Q: What is the target?

A: The C2 domain of rat copine-1, a calcium-dependent phospholipid-binding protein.

Q: Its sequence is: GRGTITVSAQELKDSRVVTMEVEARNLDKKDFLGKSDPFLEFFRQGDGKWHLAYRTEVVKNNLNPTWKRFSVSLQHFCGGDLNTPIQVRCSDYDSDGSHDLIGTFHTTLAQLQAVPAEFECIH

The starting 67-residue minibinder is: QLELDENGLYYKTYTVIDENGNKTIVRVYYDDGTKPLEKSEAEFIIPLFDEDDKLVGFITIKLKKDQ

Predicted structure:
Amino acid sequence: GRGTITVSAQELKDSRVVTMEVEARNLDKKDFLGKSDPFLEFFRQGDGKWHLAYRTEVVKNNLNPTWKRFSVSLQHFCGGDLNTPIQVRCSDYDSDGSHDLIGTFHTTLAQLQAVPAEFECIH
Amino acid sequence: QLELDENGLYYKTYTVIDENGNKTIVRVYYDDGTKPLEKSEAEFIIPLFDEDDKLVGFITIKLKKDQ
């Protein structure tokens, strides 16, 4: 009966947040004469698709940008699963709405939280 | 072997390979060379590749405990 109101309490209580400081260094120019205006997009994998989880601000005319620290809920960023594949895209912003890809990489929050000394202890 | 950065902080560099074979470089900072600082003190330095697998930069990510 009335005890069912607690069924979803565990699912609703995931309030974990990931906070990141992110920078890029030595980015290649996209064009010979153009300026790079880099920004990052983080996509989580879900249902065979990539879903935007976070987009940084654009840092104009900078091949070594440092983006503002940001926080995003773990539910939004990776669906609450630290092993969810994350694709990170670095793009050159263009005001006409066309953005040029600079590069990508893939990771997981589990990899970004791992302390390498723990790996060495696993023999 | 611990290394010293330009600010006088000791660190050790590790290489971690992801599921696609891409290398992530992790720089872990130590207080006196015996115990790593908290995870918020580790930097993950990740090579960035374009569509032709050319190295086009590095992304450094540092996770913070900001509660």

Where do they meet?

A: The binder pairs backbone to backbone with the target from Thr19 to Asp28 and at Thr104, covering a hydrophobic patch around target Phe105 and Leu112. All structures here are computed, so every binding effect is a prediction, not a measurement.

Q: Take methionine in place of Leu48, tyrosine in place of Asp50 and glutamate in place of Lys62. Binder Leu48 touches target Cys90, Asp50 grazes Ile102, and Lys62 pairs with Glu21. Is this variant a stronger binder?

A: No, it is predicted to be far weaker. It finds no reliable placement, so the cause is unclear.

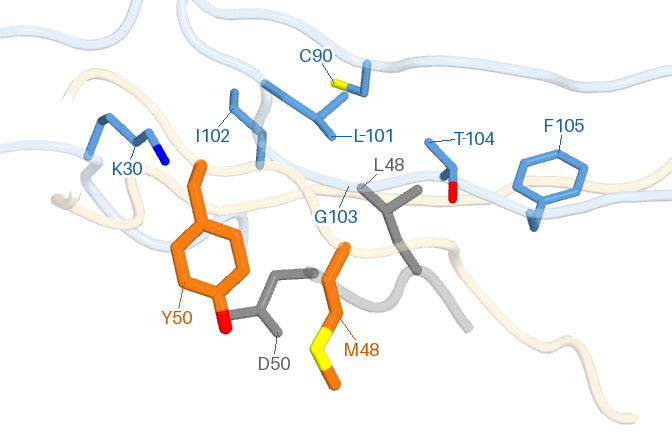
Methionine 48 and tyrosine 50 on the earlier pose near target Cys90 and Ile102, with old side chains gray, new ones orange and target residues blue. Throughout, dashed lines are the polar contacts of just the one model drawn; the text counts only contacts that most of the models share.

Q: Is complex formation favoured by methionine in place of Leu48, alanine in place of Glu51 and alanine in place of Asp66? Glu51 touches target Leu101; Asp66 brushes Thr19.

A: Strongly disfavoured, with no dependable modelled pose. The recurring methionine may fit poorly, but it is never isolated.

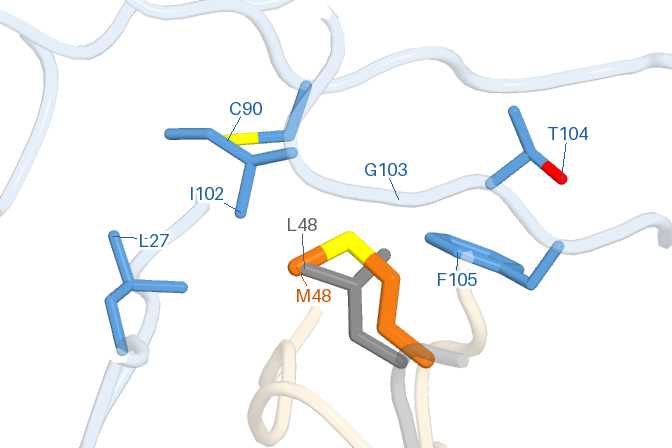
Methionine 48 near target Cys90 and Phe105.

Q: Predict engagement with aspartate in place of Asn20, isoleucine in place of Thr60 and valine in place of Leu63. Asn20 has no steady partner, Thr60 touches target Glu23, and Leu63 meets Met20, Leu112 and Gln113.

A: Probably no change. Valine keeps those partners and isoleucine adds target Arg25; both suit strands, which may explain the tolerance.

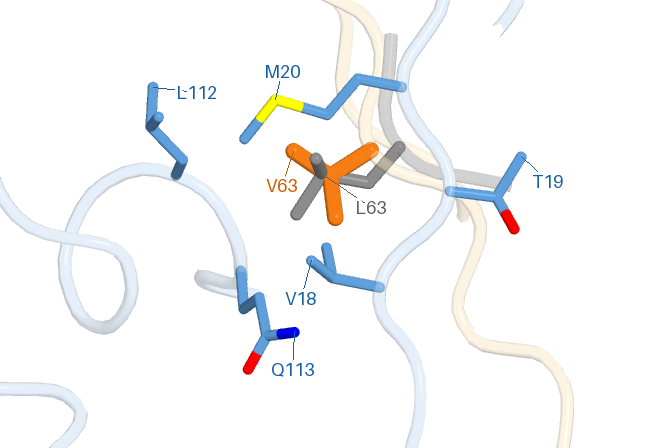
Valine 63 near target Met20, Leu112 and Gln113.

Q: Is binding stronger with glutamate in place of both Tyr14 and Phe58, and isoleucine in place of Asp66? Tyr14 rests on target Pro116; Phe58 pairs with Arg25.

A: No, predicted binding is similar. The pose shifts and isoleucine reaches target Val18, Leu74 and Leu82, while glutamate 14 nears target Glu118. Repulsion may offset the added packing.

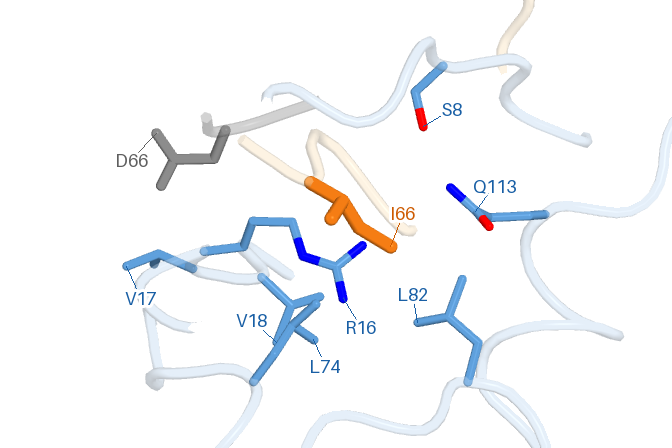
Isoleucine 66 near target Val18, Leu74 and Leu82, with the old binder laid onto the new pose.

Q: Is complex formation favoured by lysine in place of Ile59, arginine in place of Ile61 and phenylalanine in place of Asp66? Both isoleucines touch target Phe105.

A: Strongly disfavoured in the prediction, with no settled pose. Burying charges in a hydrophobic patch is the likely cost.

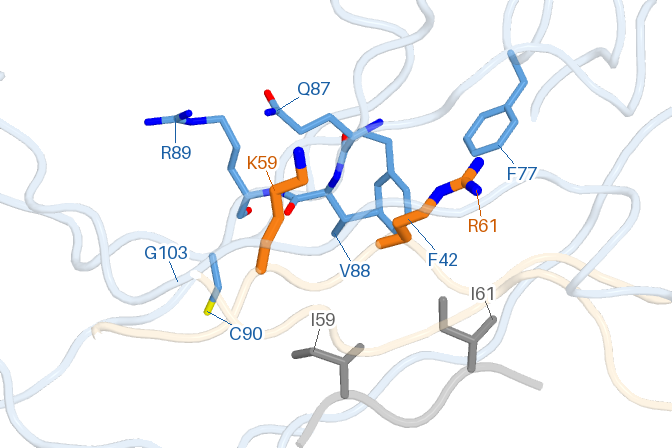
Lysine 59 and arginine 61 on the earlier pose, near target Phe42, Val88 and Cys90.

Q: Predict engagement with isoleucine in place of Val16 and arginine in place of both Phe44 and Leu48. The originals touch target Phe119, Leu112 and Cys90, respectively.

A: Probably far weaker. No convincing pose emerges, plausibly because arginine suits these nonpolar contacts badly.

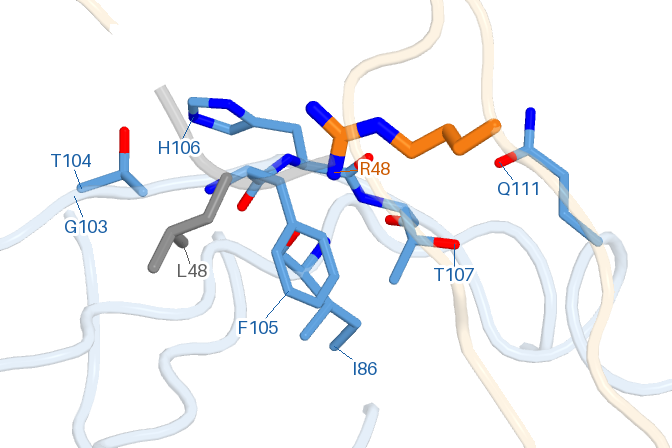
Arginine 48 on the earlier pose, near target Thr104 and Phe105.

Q: Is binding stronger with tyrosine in place of Phe44, beside target Leu112, plus glutamate in place of both Tyr14 and Phe58?

A: No, it is expected to bind about as well. Tyrosine hydrogen-bonds to the backbone of target Gln111 and Ala114, though the glutamates might mask a benefit.

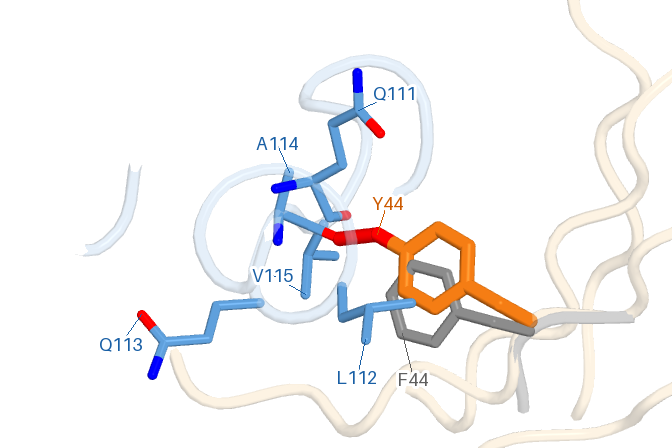
Tyrosine 44 near target Gln111, Leu112 and Ala114.

Q: Is complex formation favoured by glutamine in place of Val16, tyrosine in place of Phe44 and valine in place of Ile59? The originals touch target Phe119, Leu112 and Phe105, respectively.

A: Favoured, by prediction, making this the current lead. Glutamine hydrogen-bonds to the target backbone at Gln111 and Ala114, tyrosine does so at Leu112 and Ala114, and valine retains Phe105. Satisfying backbone groups at this helix end probably helps, though no single mutation can be credited.

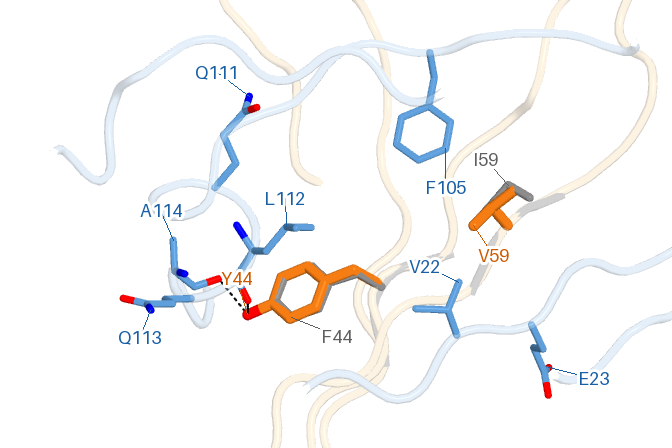
Tyrosine 44 and valine 59 with target Phe105, Leu112 and Ala114.

Q: Predict engagement with isoleucine in place of Gln16, methionine in place of Asp18 and glutamine in place of Lys23. Gln16 makes those backbone bonds, Asp18 grazes target Gln111, and Lys23 lacks a steady partner.

A: Probably weaker than the current lead. Methionine reaches target Thr107 and Gln111, but apparently cannot make up for glutamine 16's lost hydrogen bonds.

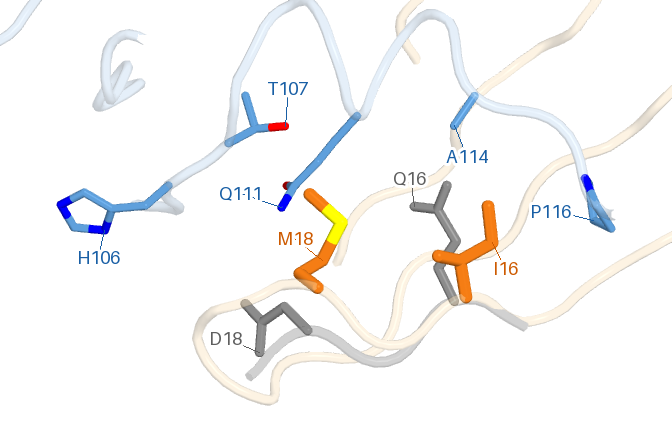
Isoleucine 16 and methionine 18 near target Thr107, Gln111 and Ala114.

Q: Is binding stronger with valine in place of both Phe49 and Phe58, and phenylalanine in place of Leu63? The first two pair with target Thr104 and Arg25; Leu63 touches Met20 and Leu112.

A: No, computed binding is about the same. Phenylalanine keeps both those contacts, and the pairings survive, presumably because they use backbone atoms.

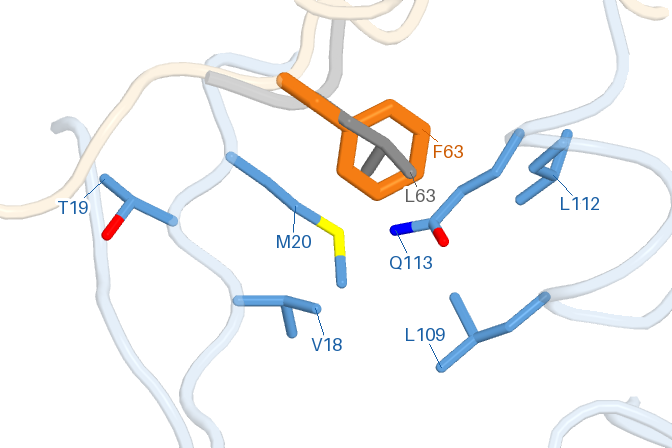
Phenylalanine 63 near target Met20, Leu109 and Leu112.

Q: Is complex formation favoured by phenylalanine in place of Tyr14, glutamate in place of Asp32 and isoleucine in place of Leu48? Tyr14 touches target Pro116, Leu48 touches Cys90, and Asp32 has no lasting contact.

A: Disfavoured, as modelled. Both contacts disappear, and either loss could matter; isoleucine's earlier branching may keep it from Cys90.

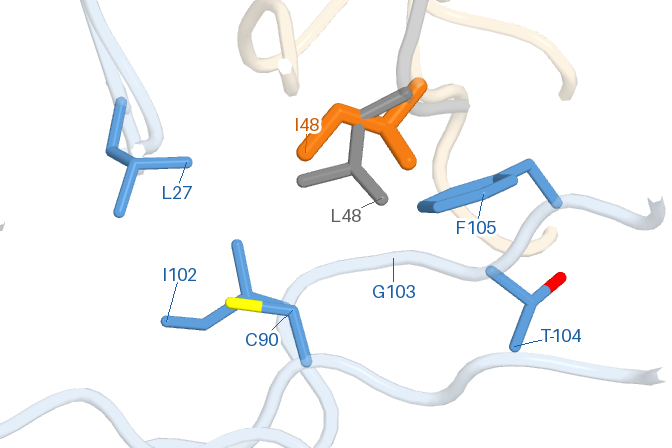
Isoleucine 48 with target Cys90, Gly103 and Phe105.

Q: Predict engagement with aspartate in place of Asn20, arginine in place of Ala42 and histidine in place of Phe49. Only Phe49 has a steady partner, target Thr104.

A: Probably stronger, and this becomes the current lead. Arginine hydrogen-bonds to the backbone of target Gln113 and lies against Val115, histidine keeps the pairing, and aspartate 20 makes no steady contact. Arginine's reach is a plausible explanation, though not isolated.

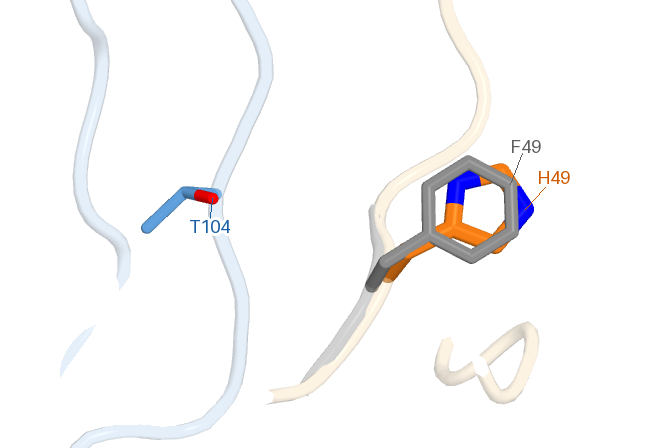
Histidine 49 beside target Thr104.

Q: Is binding stronger with leucine in place of Tyr14, threonine in place of Ile17 and glutamate in place of Phe58? Tyr14 meets target Pro116, Phe58 pairs with Arg25, and Ile17 has no regular partner.

A: No, it is predicted to be far weaker. Both contacts persist, while binder Arg42 loses its bond to target Gln113. That hardly explains so large a drop.

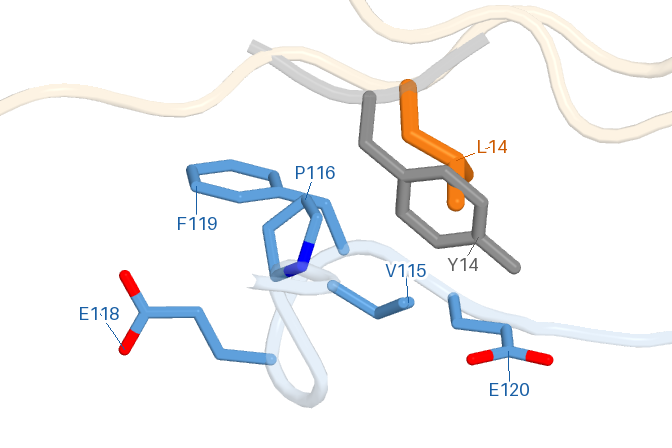
Leucine 14 near target Pro116 and Glu120.

Q: Is complex formation favoured by tyrosine in place of Pro36, tryptophan in place of Phe58 and phenylalanine in place of Asp66? The originals meet target Phe119, Arg25 and Val17, respectively.

A: Strongly disfavoured, by prediction. Phenylalanine reaches target Val18, Leu74 and Leu82, but position 36 loses Phe119. Removing proline might also alter the binder's shape.

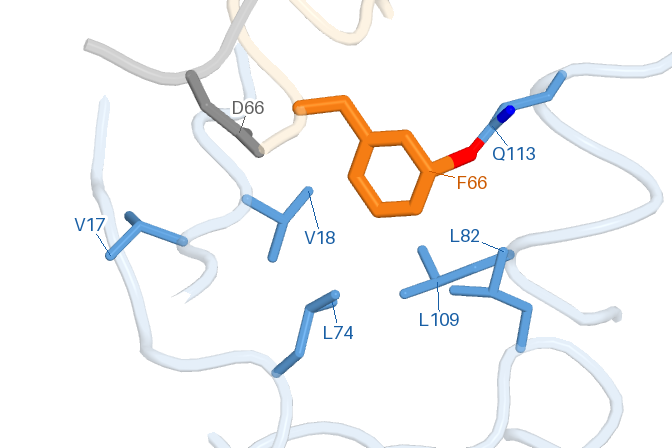
Phenylalanine 66 near target Val18, Leu74 and Leu82, with the old binder laid onto the new pose.

Q: Predict engagement with phenylalanine in place of Tyr44, isoleucine in place of Val59 and asparagine in place of Asp66. Tyr44 now bonds to target Gln113 and Ala114, Val59 touches Phe105, and Asp66 touches Val17.

A: Probably far weaker, with no trustworthy pose. Losing the hydroxyl may contribute, although the starting binder docks with both Phe44 and Ile59.

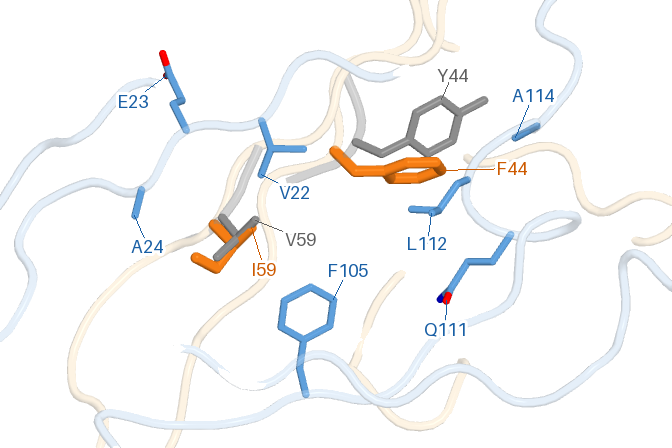
Phenylalanine 44 and isoleucine 59 with target Phe105, Leu112 and Ala114.

Q: Is binding stronger with isoleucine in place of Tyr44, arginine in place of Lys62 and asparagine in place of Lys65? Tyr44 spans target Gln111 to Ala114, Lys62 pairs with Glu21, and Lys65 skims Thr19.

A: No, it is expected to be far weaker. Arginine gains a salt bridge to target Glu23, but isoleucine touches only Leu112. Losing tyrosine's ring and hydrogen bonds probably outweighs that gain.

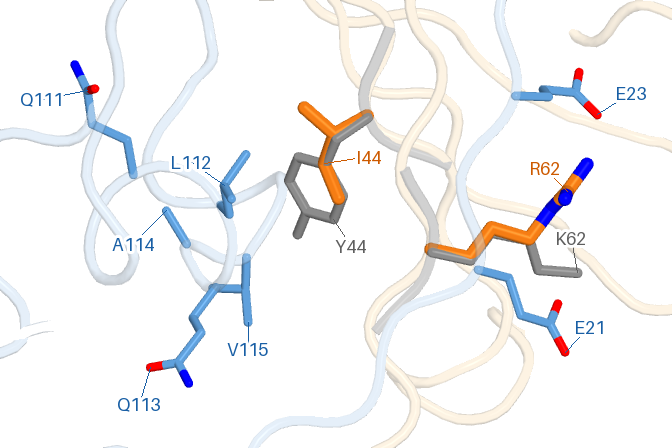
Isoleucine 44 and arginine 62 with target Leu112, Glu21 and Glu23.

Q: Which design is best overall?

A: The one carrying Gln16, Asp20, Arg42, Tyr44, His49 and Val59, predicted to bind far better than the start: QLELDENGLYYKTYTQIDEDGNKTIVRVYYDDGTKPLEKSEREYIIPLHDEDDKLVGFVTIKLKKDQ

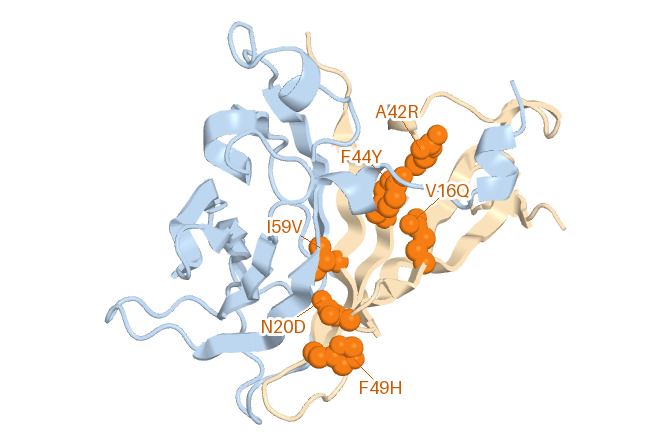
The final complex, target pale blue and binder pale orange, with side chains that differ from the start as orange spheres.

Q: What does this target want from a binder?

A: The predictions favour backbone pairing through binder positions 49, 56, 58, 60, 62 and 64, alongside hydrophobic Ile46, Leu48, Val59, Ile61 and Leu63, with some freedom of size at 63. Around target Gln111 to Ala114, they favour side chains that donate hydrogen bonds to the backbone, as binder Gln16, Arg42 and Tyr44 do.

They also favour keeping binder Tyr14 and Pro36, and avoiding positive charges at 44, 48, 59 and 61. Extra hydrophobic contact at binder position 66 brings no evident gain. Because every variant combines mutations, each single-position preference remains an inference.